Tuning a nanobody against a sulfur carrier protein

The target, a sulfur carrier protein from Actinomycetes (possibly a single domain of it): MSGGDQAHGTGRARLRITLNGEPHDADPGTTVRGLVEHVTGHRVGDDGHRPDGGRLGVAVAVDETVVPRSRWSARTLVDGERVDVVTAVQGG

The starting nanobody: DVQLQASGGGSVQAGGSLRLSCVASQNISRFLLLGWYRQVPGSQRERVALIILDLTRYAGSVEGRFTISRDNAKNSIYLQMNNLKPEDSAVYYCRATDDRGYWGQGTQVTVSS

Backbone model:
């Protein structure tokens, strides 16, 4: 079934990373902030917090180095990196 | 300059339990990532359980059976392993990371059917 054009690296130079233990394709220039938005489904501001003030219980490590929330918008992913995005189960 | 001493491995029958301990030579509250990893001969070392800041993450194969914890007062990281299976047999390593990564020496876990 070819009905889902997902982030699978078709027709563009895409990054191939490991996200929470699974292969994941991302556009060049994707930041940790963008990846957190993808994983959580919430908008994330440049400071790593939700613009609407809601809670965002997330921790991120890239190749086992923690990326602090204040650095998410500046941390660009690199092909082959292993990313762990750990979320608290939250209602909001 | 940071040393990690892992212990608690051994031989158990399938369905059994073990508790691994890892004692750090320095205050573990300084480390932002703590974890347990395992390795079988001929394979790469794999993540088993992580504490990243205050949040935990488990490999799918161990979720619900293993629990990682820490005791900052004892500078210790633990892995409680329940309902062990033969595929859990491996050398287990603890890790602590701030700006550098430190590994413990391994402790062997052998699970027989």
């Amino acid at each position: 079934m070819s009905g889902g054009d997902q982030a699978h690296g078709t027709g563009r130079a895409r990054l191939r990373i490991t996200l929470n233990g699974e292969p994941h394709d991302a556009d060049p220039g994707t930041t940790v902030r963008g990846l957190v938005e993808h994983v959580t489904g919430h908008r994330v501001g440049d400071d790593g917090h939700r613009p609407d003030g809601g809670r965002l219980g997330v921790a991120v490590a890239v190749d086992e180095t923690v990326v602090p929330r204040s650095r998410w918008s500046a941390r660009t992913l690199v092909d082959g990196e292993r990313v762990d995005v750990v979320t608290a189960v939250q209602g909001g | 300059d940071v040393q990690l001493q892992a212990s608690g491995g051994g031989s158990v029958q399938a369905g059994g339990s073990l508790r691994l301990s890892c004692v750090a030579s320095q205050n573990i509250s300084r480390f932002l990532l703590l974890g347990w990893y395992r390795q079988v001969p001929g394979s790469q070392r794999e993540r088993v359980a992580l504490i990243i800041l205050d949040l935990t993450r488990y490999a799918g194969s161990v979720e619900g059976r293993f629990t990682i914890s820490r005791d900052n007062a004892k500078n210790s990281i633990y892995l409680q392993m329940n309902n062990l299976k033969p595929e859990d047999s491996a050398v287990y390593y603890c890790r602590a990371t701030d700006d550098r990564g430190y590994w413990g020496q391994g402790t062997q876990v052998t699970v027989s059917s």

Residues are numbered sequentially along each chain, not by an antibody scheme. All structures and binding effects described here were computed, and none was measured.

The site centred on two target strands, where small hydrophobic residues (V58, A59, A61, V86) lay near the acidic D84 and a loop bearing E64 and V66. From the binder's CDR2, I52, L53 and L55 covered the hydrophobic surface, while R57 bonded to target D84 and the N20 backbone. In CDR1, L32 rested on target V66 and L33 on E64. From the framework, Y37 hydrogen-bonded to target E64, and R47 formed salt bridges with both acids.

Each mutant was made from, and compared with, the best design so far, called the template. Changes were carried forward only when a mutant became the template.

1. Y58->F, in CDR2, left predicted binding essentially unchanged. Neither ring made steady contact with the target, so the tyrosine hydroxyl apparently had no interface role to lose.

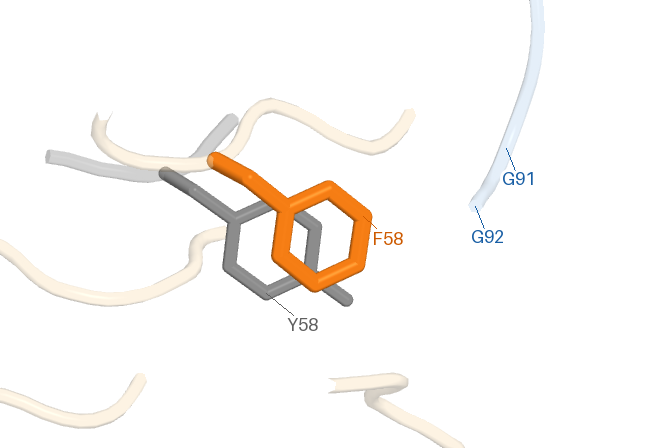
Y58->F near target G91 and G92, with the old side chain gray, the new one orange and target residues blue. The close-ups each come from a single predicted structure, whose polar contacts are dashed; the text goes by what most predictions agree on, which may be fewer bonds.

2. L33->V, in CDR1, reduced predicted binding. The leucine had lain against target E64, and the mutant could not be placed reliably. Valine is shorter and branches close to the backbone, so it may have fallen short of the glutamate.

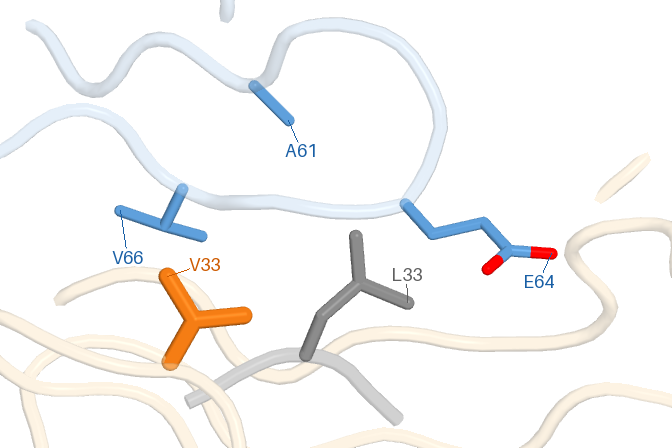
L33->V beside target A61, E64 and V66.

3. With R57->Y in CDR2, the prediction was about level with the template. The arginine had bonded to target N20 and D84 and leaned on V86. Tyrosine cannot form a salt bridge, which suggests that this one was dispensable, although the mutant's position on the target was uncertain.

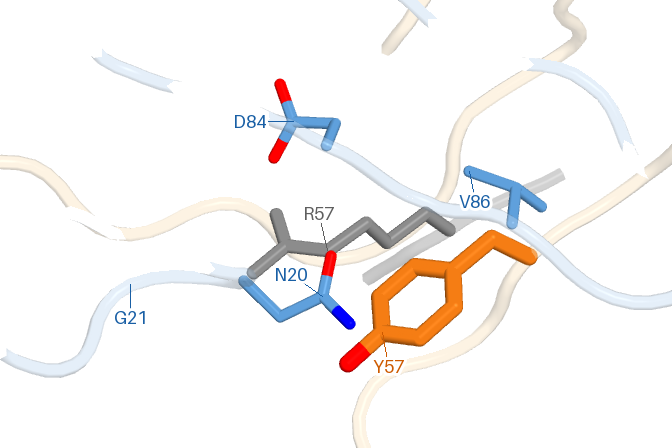
R57->Y with target N20, G21, D84 and V86.

4. L55->I, in CDR2, came out behind in the prediction. The leucine had nestled among target V58, A59, V86, T87 and A88, whereas the mutant's placement was unclear. The two side chains are isomers, so shape probably mattered here as well as hydrophobicity.

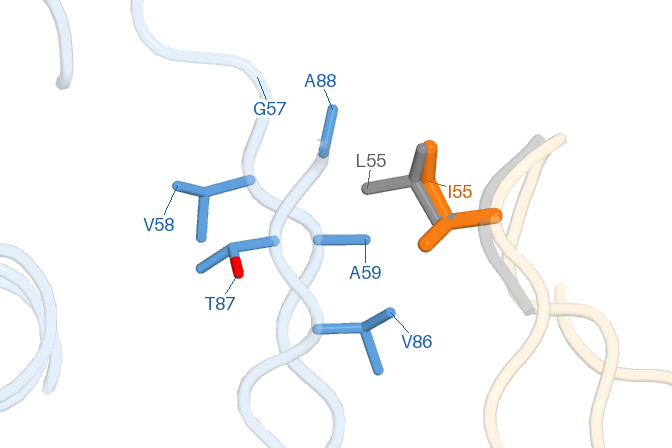
L55->I overlaid on the template's pose, with target V58, A59, V86, T87 and A88.

5. R95->V, in CDR3, ranked lower. The arginine had only grazed target E64, and no dependable model of the new complex emerged. A positive charge near that acid may have been worth more than the light contact implied.

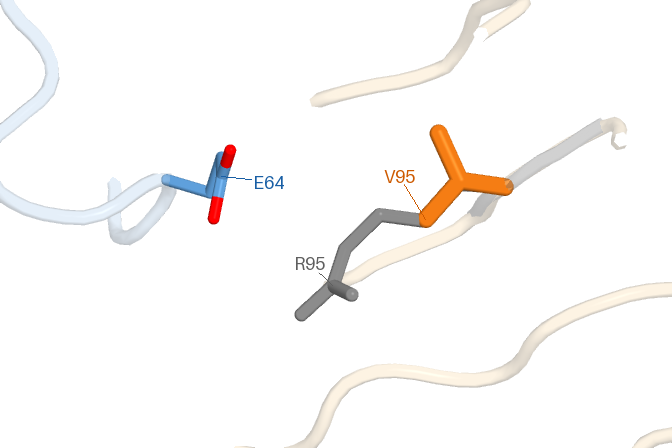
R95->V overlaid on the template's pose, near target E64.

6. Predicted binding was reduced by L33->T. The leucine's contact with target E64 gave way to an uncertain binding arrangement. Threonine shares valine's short, branched shape, and its hydroxyl apparently did not make up for the lost reach.

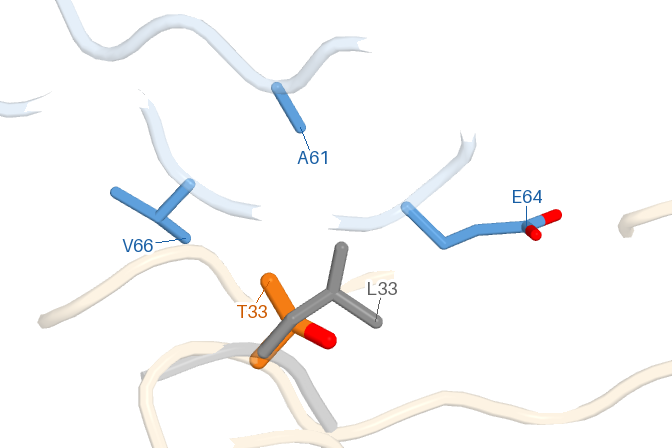
L33->T overlaid on the template's pose, beside target A61, E64 and V66.

7. L50->D, in CDR2, fell behind in the prediction. The leucine had just brushed target D84, and the mutant found no well-defined fit. Aspartate would set one negative charge beside another, so repulsion was a likely cause.

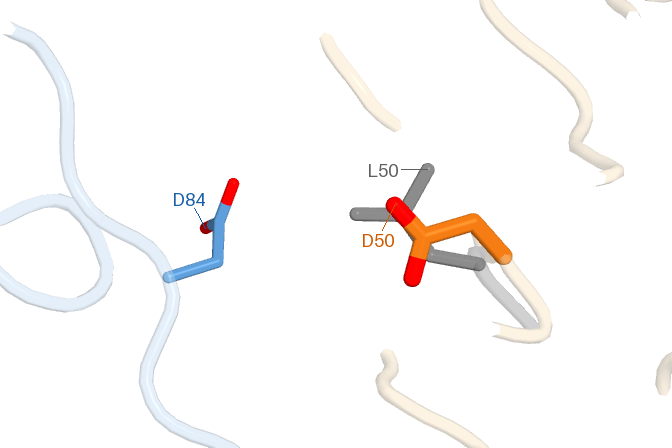
L50->D overlaid on the template's pose, near target D84.

8. L50->F improved predicted binding greatly and became the template. Where leucine had hardly reached target D84, the ring lay against both D84 and V86, probably filling spare room over that strand. Binder R57 meanwhile lost its contacts with target N20 and its salt bridge to D84. Better packing seems to have outweighed those polar bonds.

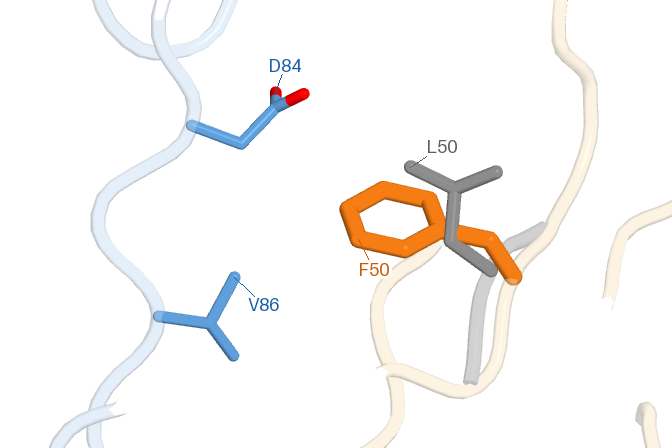
L50->F against target D84 and V86.

9. L32->P, in CDR1, came out ahead in the prediction and joined F50 in the template. Both leucine and proline rested on target V66, so the contacts did not explain the gain. Proline restricts the backbone and may have steadied the loop.

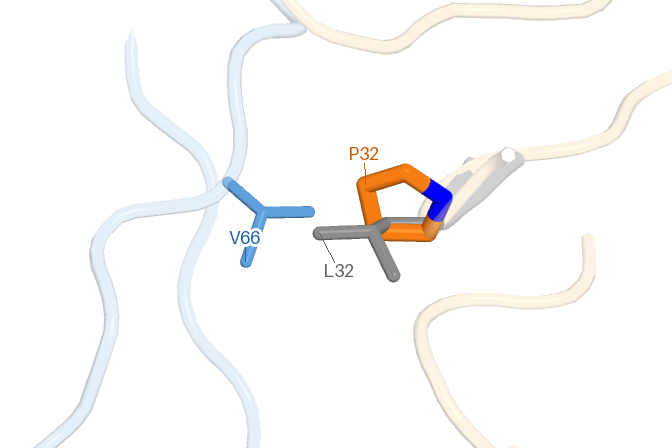
L32->P beside target V66.

10. L55->D, T56->V and Y58->F, made together in CDR2, ranked far lower. L55 had sat among target V58, V86, T87 and A88, while T56 had only skimmed target V86 and Q90, and Y58 just Q90. The mutant could not be positioned reliably. Putting a charge on a largely hydrophobic patch was the likeliest problem, but the combination could not establish that.

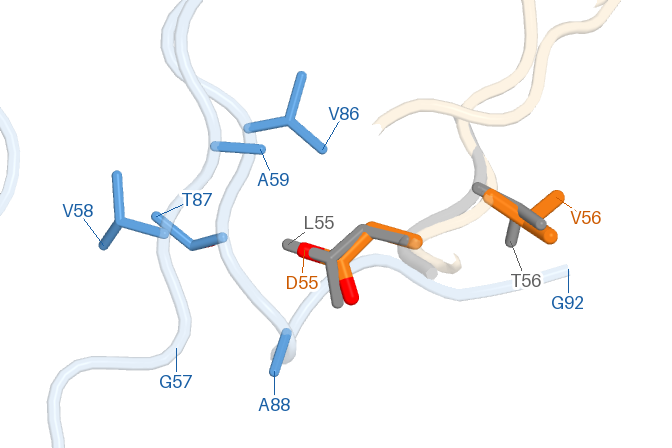
L55->D and T56->V overlaid on the template's pose, with target V58, A59, V86, T87 and A88.

11. The reversal F50->L sharply reduced predicted binding. The ring's contact with target V86 was replaced by a faint touch on D84, and binder I52 lost contact with target V60 and V66. Binder R57 regained its hydrogen bond to target N20, and L55 its contact with A59, without compensating. The ring's advantage therefore held with P32 present too.

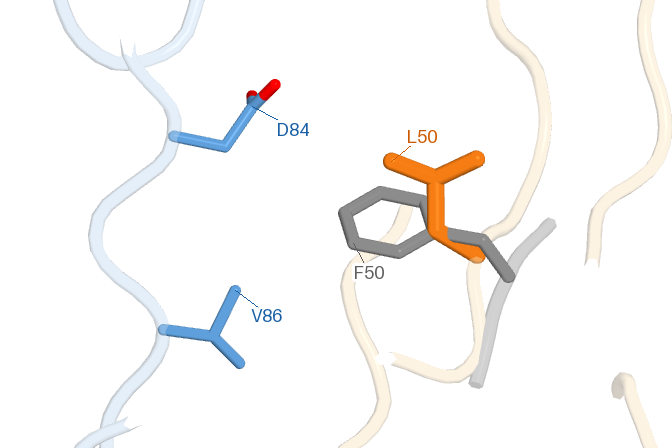
F50->L near target D84 and V86.

12. L33->Q came out far behind in the prediction. Leucine had been lying against target E64, and the glutamine mutant had no trustworthy placement. Glutamine has the length but is polar, and in this template it may have been a poor substitute for a nonpolar contact.

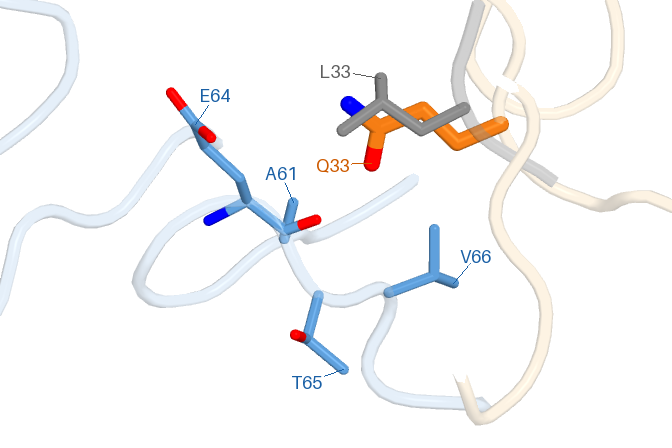
L33->Q with target A61, E64, T65 and V66.

13. After I52->T in CDR2, predicted binding was much reduced. Isoleucine had spanned target A59, V60, A61, V66 and V86, and with threonine the complex was poorly defined. A smaller, polar side chain probably left this hydrophobic centre underfilled.

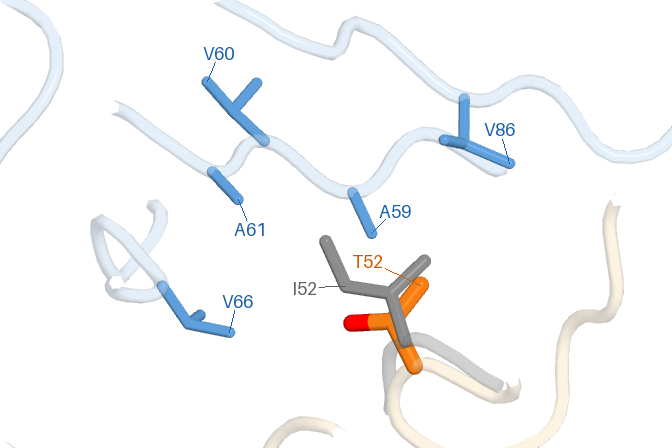
I52->T overlaid on the template's pose, with target A59, V60, A61, V66 and V86.

14. L33->Q, I52->L and the CDR3 change T97->V together improved predicted binding, and all three entered the template. Q33 only brushed target A61 and E64. L52 kept isoleucine's contacts except for target V66, and V97 settled against target E64, which threonine had merely grazed. Elsewhere, binder L55 regained contact with target A59 and R57 with N20, while Y37 lost its packing against target E64 and R47 its salt bridge to that residue. Since L33->Q alone had ranked far lower, its effect apparently depended on its companions or was outweighed by them. V97 may have taken over the nonpolar contact with E64, but no single change could be credited.

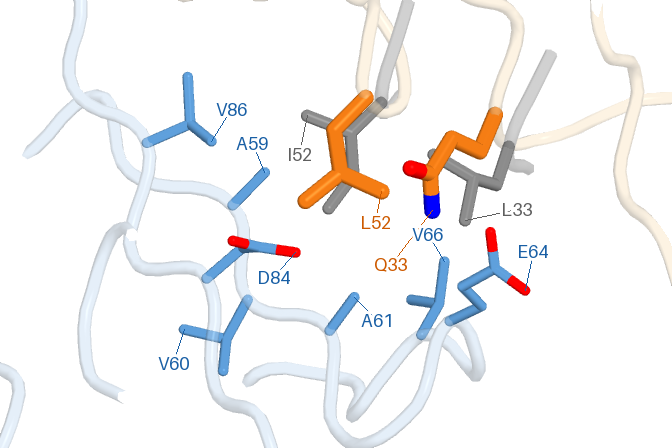
I52->L and L33->Q with target A59, V60, A61, E64, V66, D84 and V86.

15. D54->G, in CDR2, made no real difference to predicted binding. Neither residue had a lasting contact with the target, and the loop seemed to tolerate losing the charge.

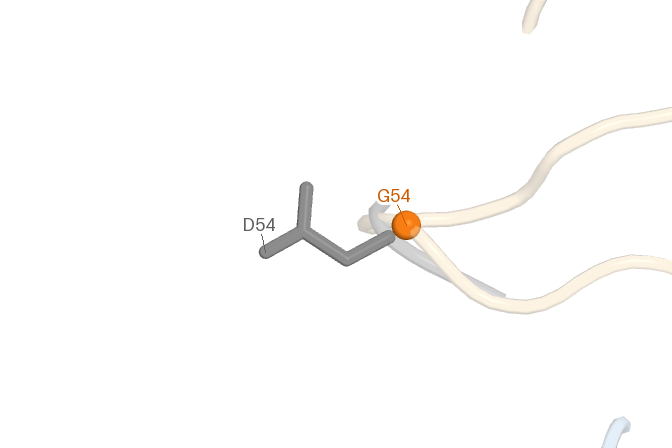
D54->G, with no target residue close enough to be drawn.

16. Q33->K ranked far lower, even though lysine replaced glutamine's light contacts with salt bridges to target E64 and D84. The contacts alone did not account for this. Burying a charge is costly, and binder R47 and R95 were already near those acids, so another positive group may have crowded the site.

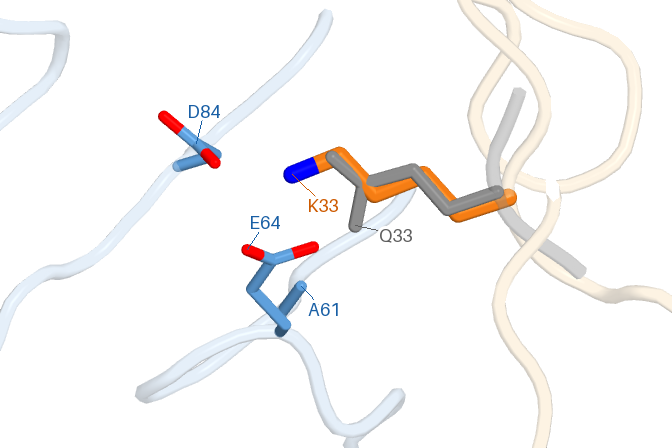
Q33->K with target A61, E64 and D84.

17. Predicted binding was about the same with L34->M in CDR1. Neither side chain engaged the target steadily, so swapping one hydrophobic residue for another probably left the interface undisturbed.

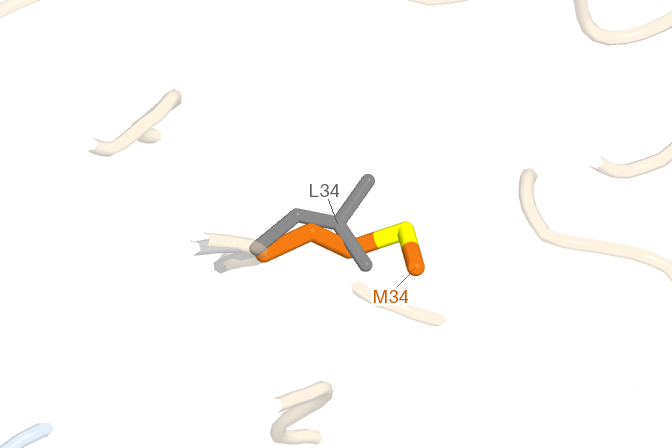
L34->M, with no target residue near enough to be shown.

18. V97->L, in CDR3, reduced predicted binding. Both residues lay against target E64, so the contacts offered no clear reason. The larger leucine may have fitted less comfortably than valine.

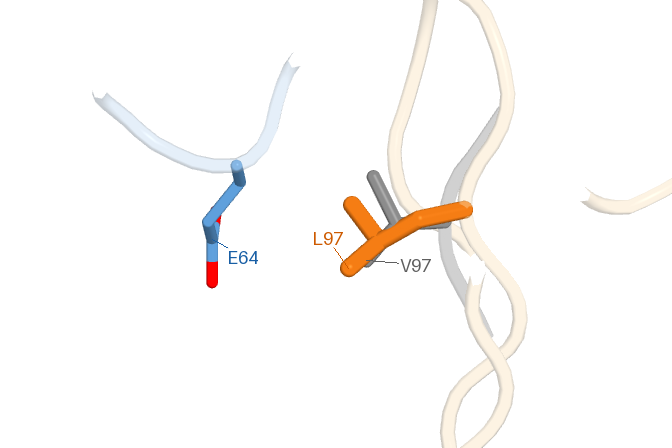
V97->L beside target E64.

The best design overall was mutant 14, carrying L32->P, L33->Q, L50->F, I52->L and T97->V. It came out far ahead of the start in the prediction, and its interface was modelled with confidence.

Its sequence: DVQLQASGGGSVQAGGSLRLSCVASQNISRFPQLGWYRQVPGSQRERVAFILLDLTRYAGSVEGRFTISRDNAKNSIYLQMNNLKPEDSAVYYCRAVDDRGYWGQGTQVTVSS

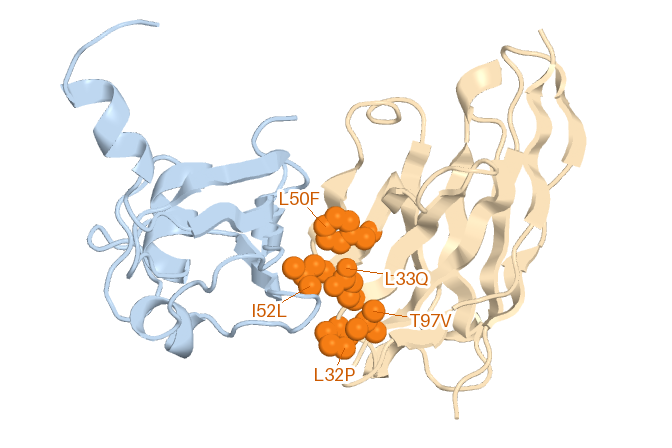
The final complex, with the target pale blue, the binder pale orange and side chains that differ from the start as orange spheres.

For this target, the predictions favored a closely fitted hydrophobic CDR2. That meant an aromatic ring at binder position 50 over target D84 and V86, leucine or isoleucine at 52 over target A59 to A61, and leucine at 55 among target V58, A59 and V86 to A88. Binder L53 and P32 covered target V66, with proline preferred to leucine at 32. Around the target's acids, the best model had binder R47 paired with D84, while E64 received a salt bridge from R95, a hydrogen bond from Y37 and a compact nonpolar contact from V97. Binder positions 34, 54, 57 and 58 tolerated the single changes tried.

The predictions disfavored aspartate at binder position 50, threonine at 52, isoleucine and probably aspartate at 55, valine at 95 and leucine at 97. At 33, they went against short branched side chains and lysine, and accepted glutamine only alongside L52 and V97. On the whole, they favored snug nonpolar packing over additional salt bridges.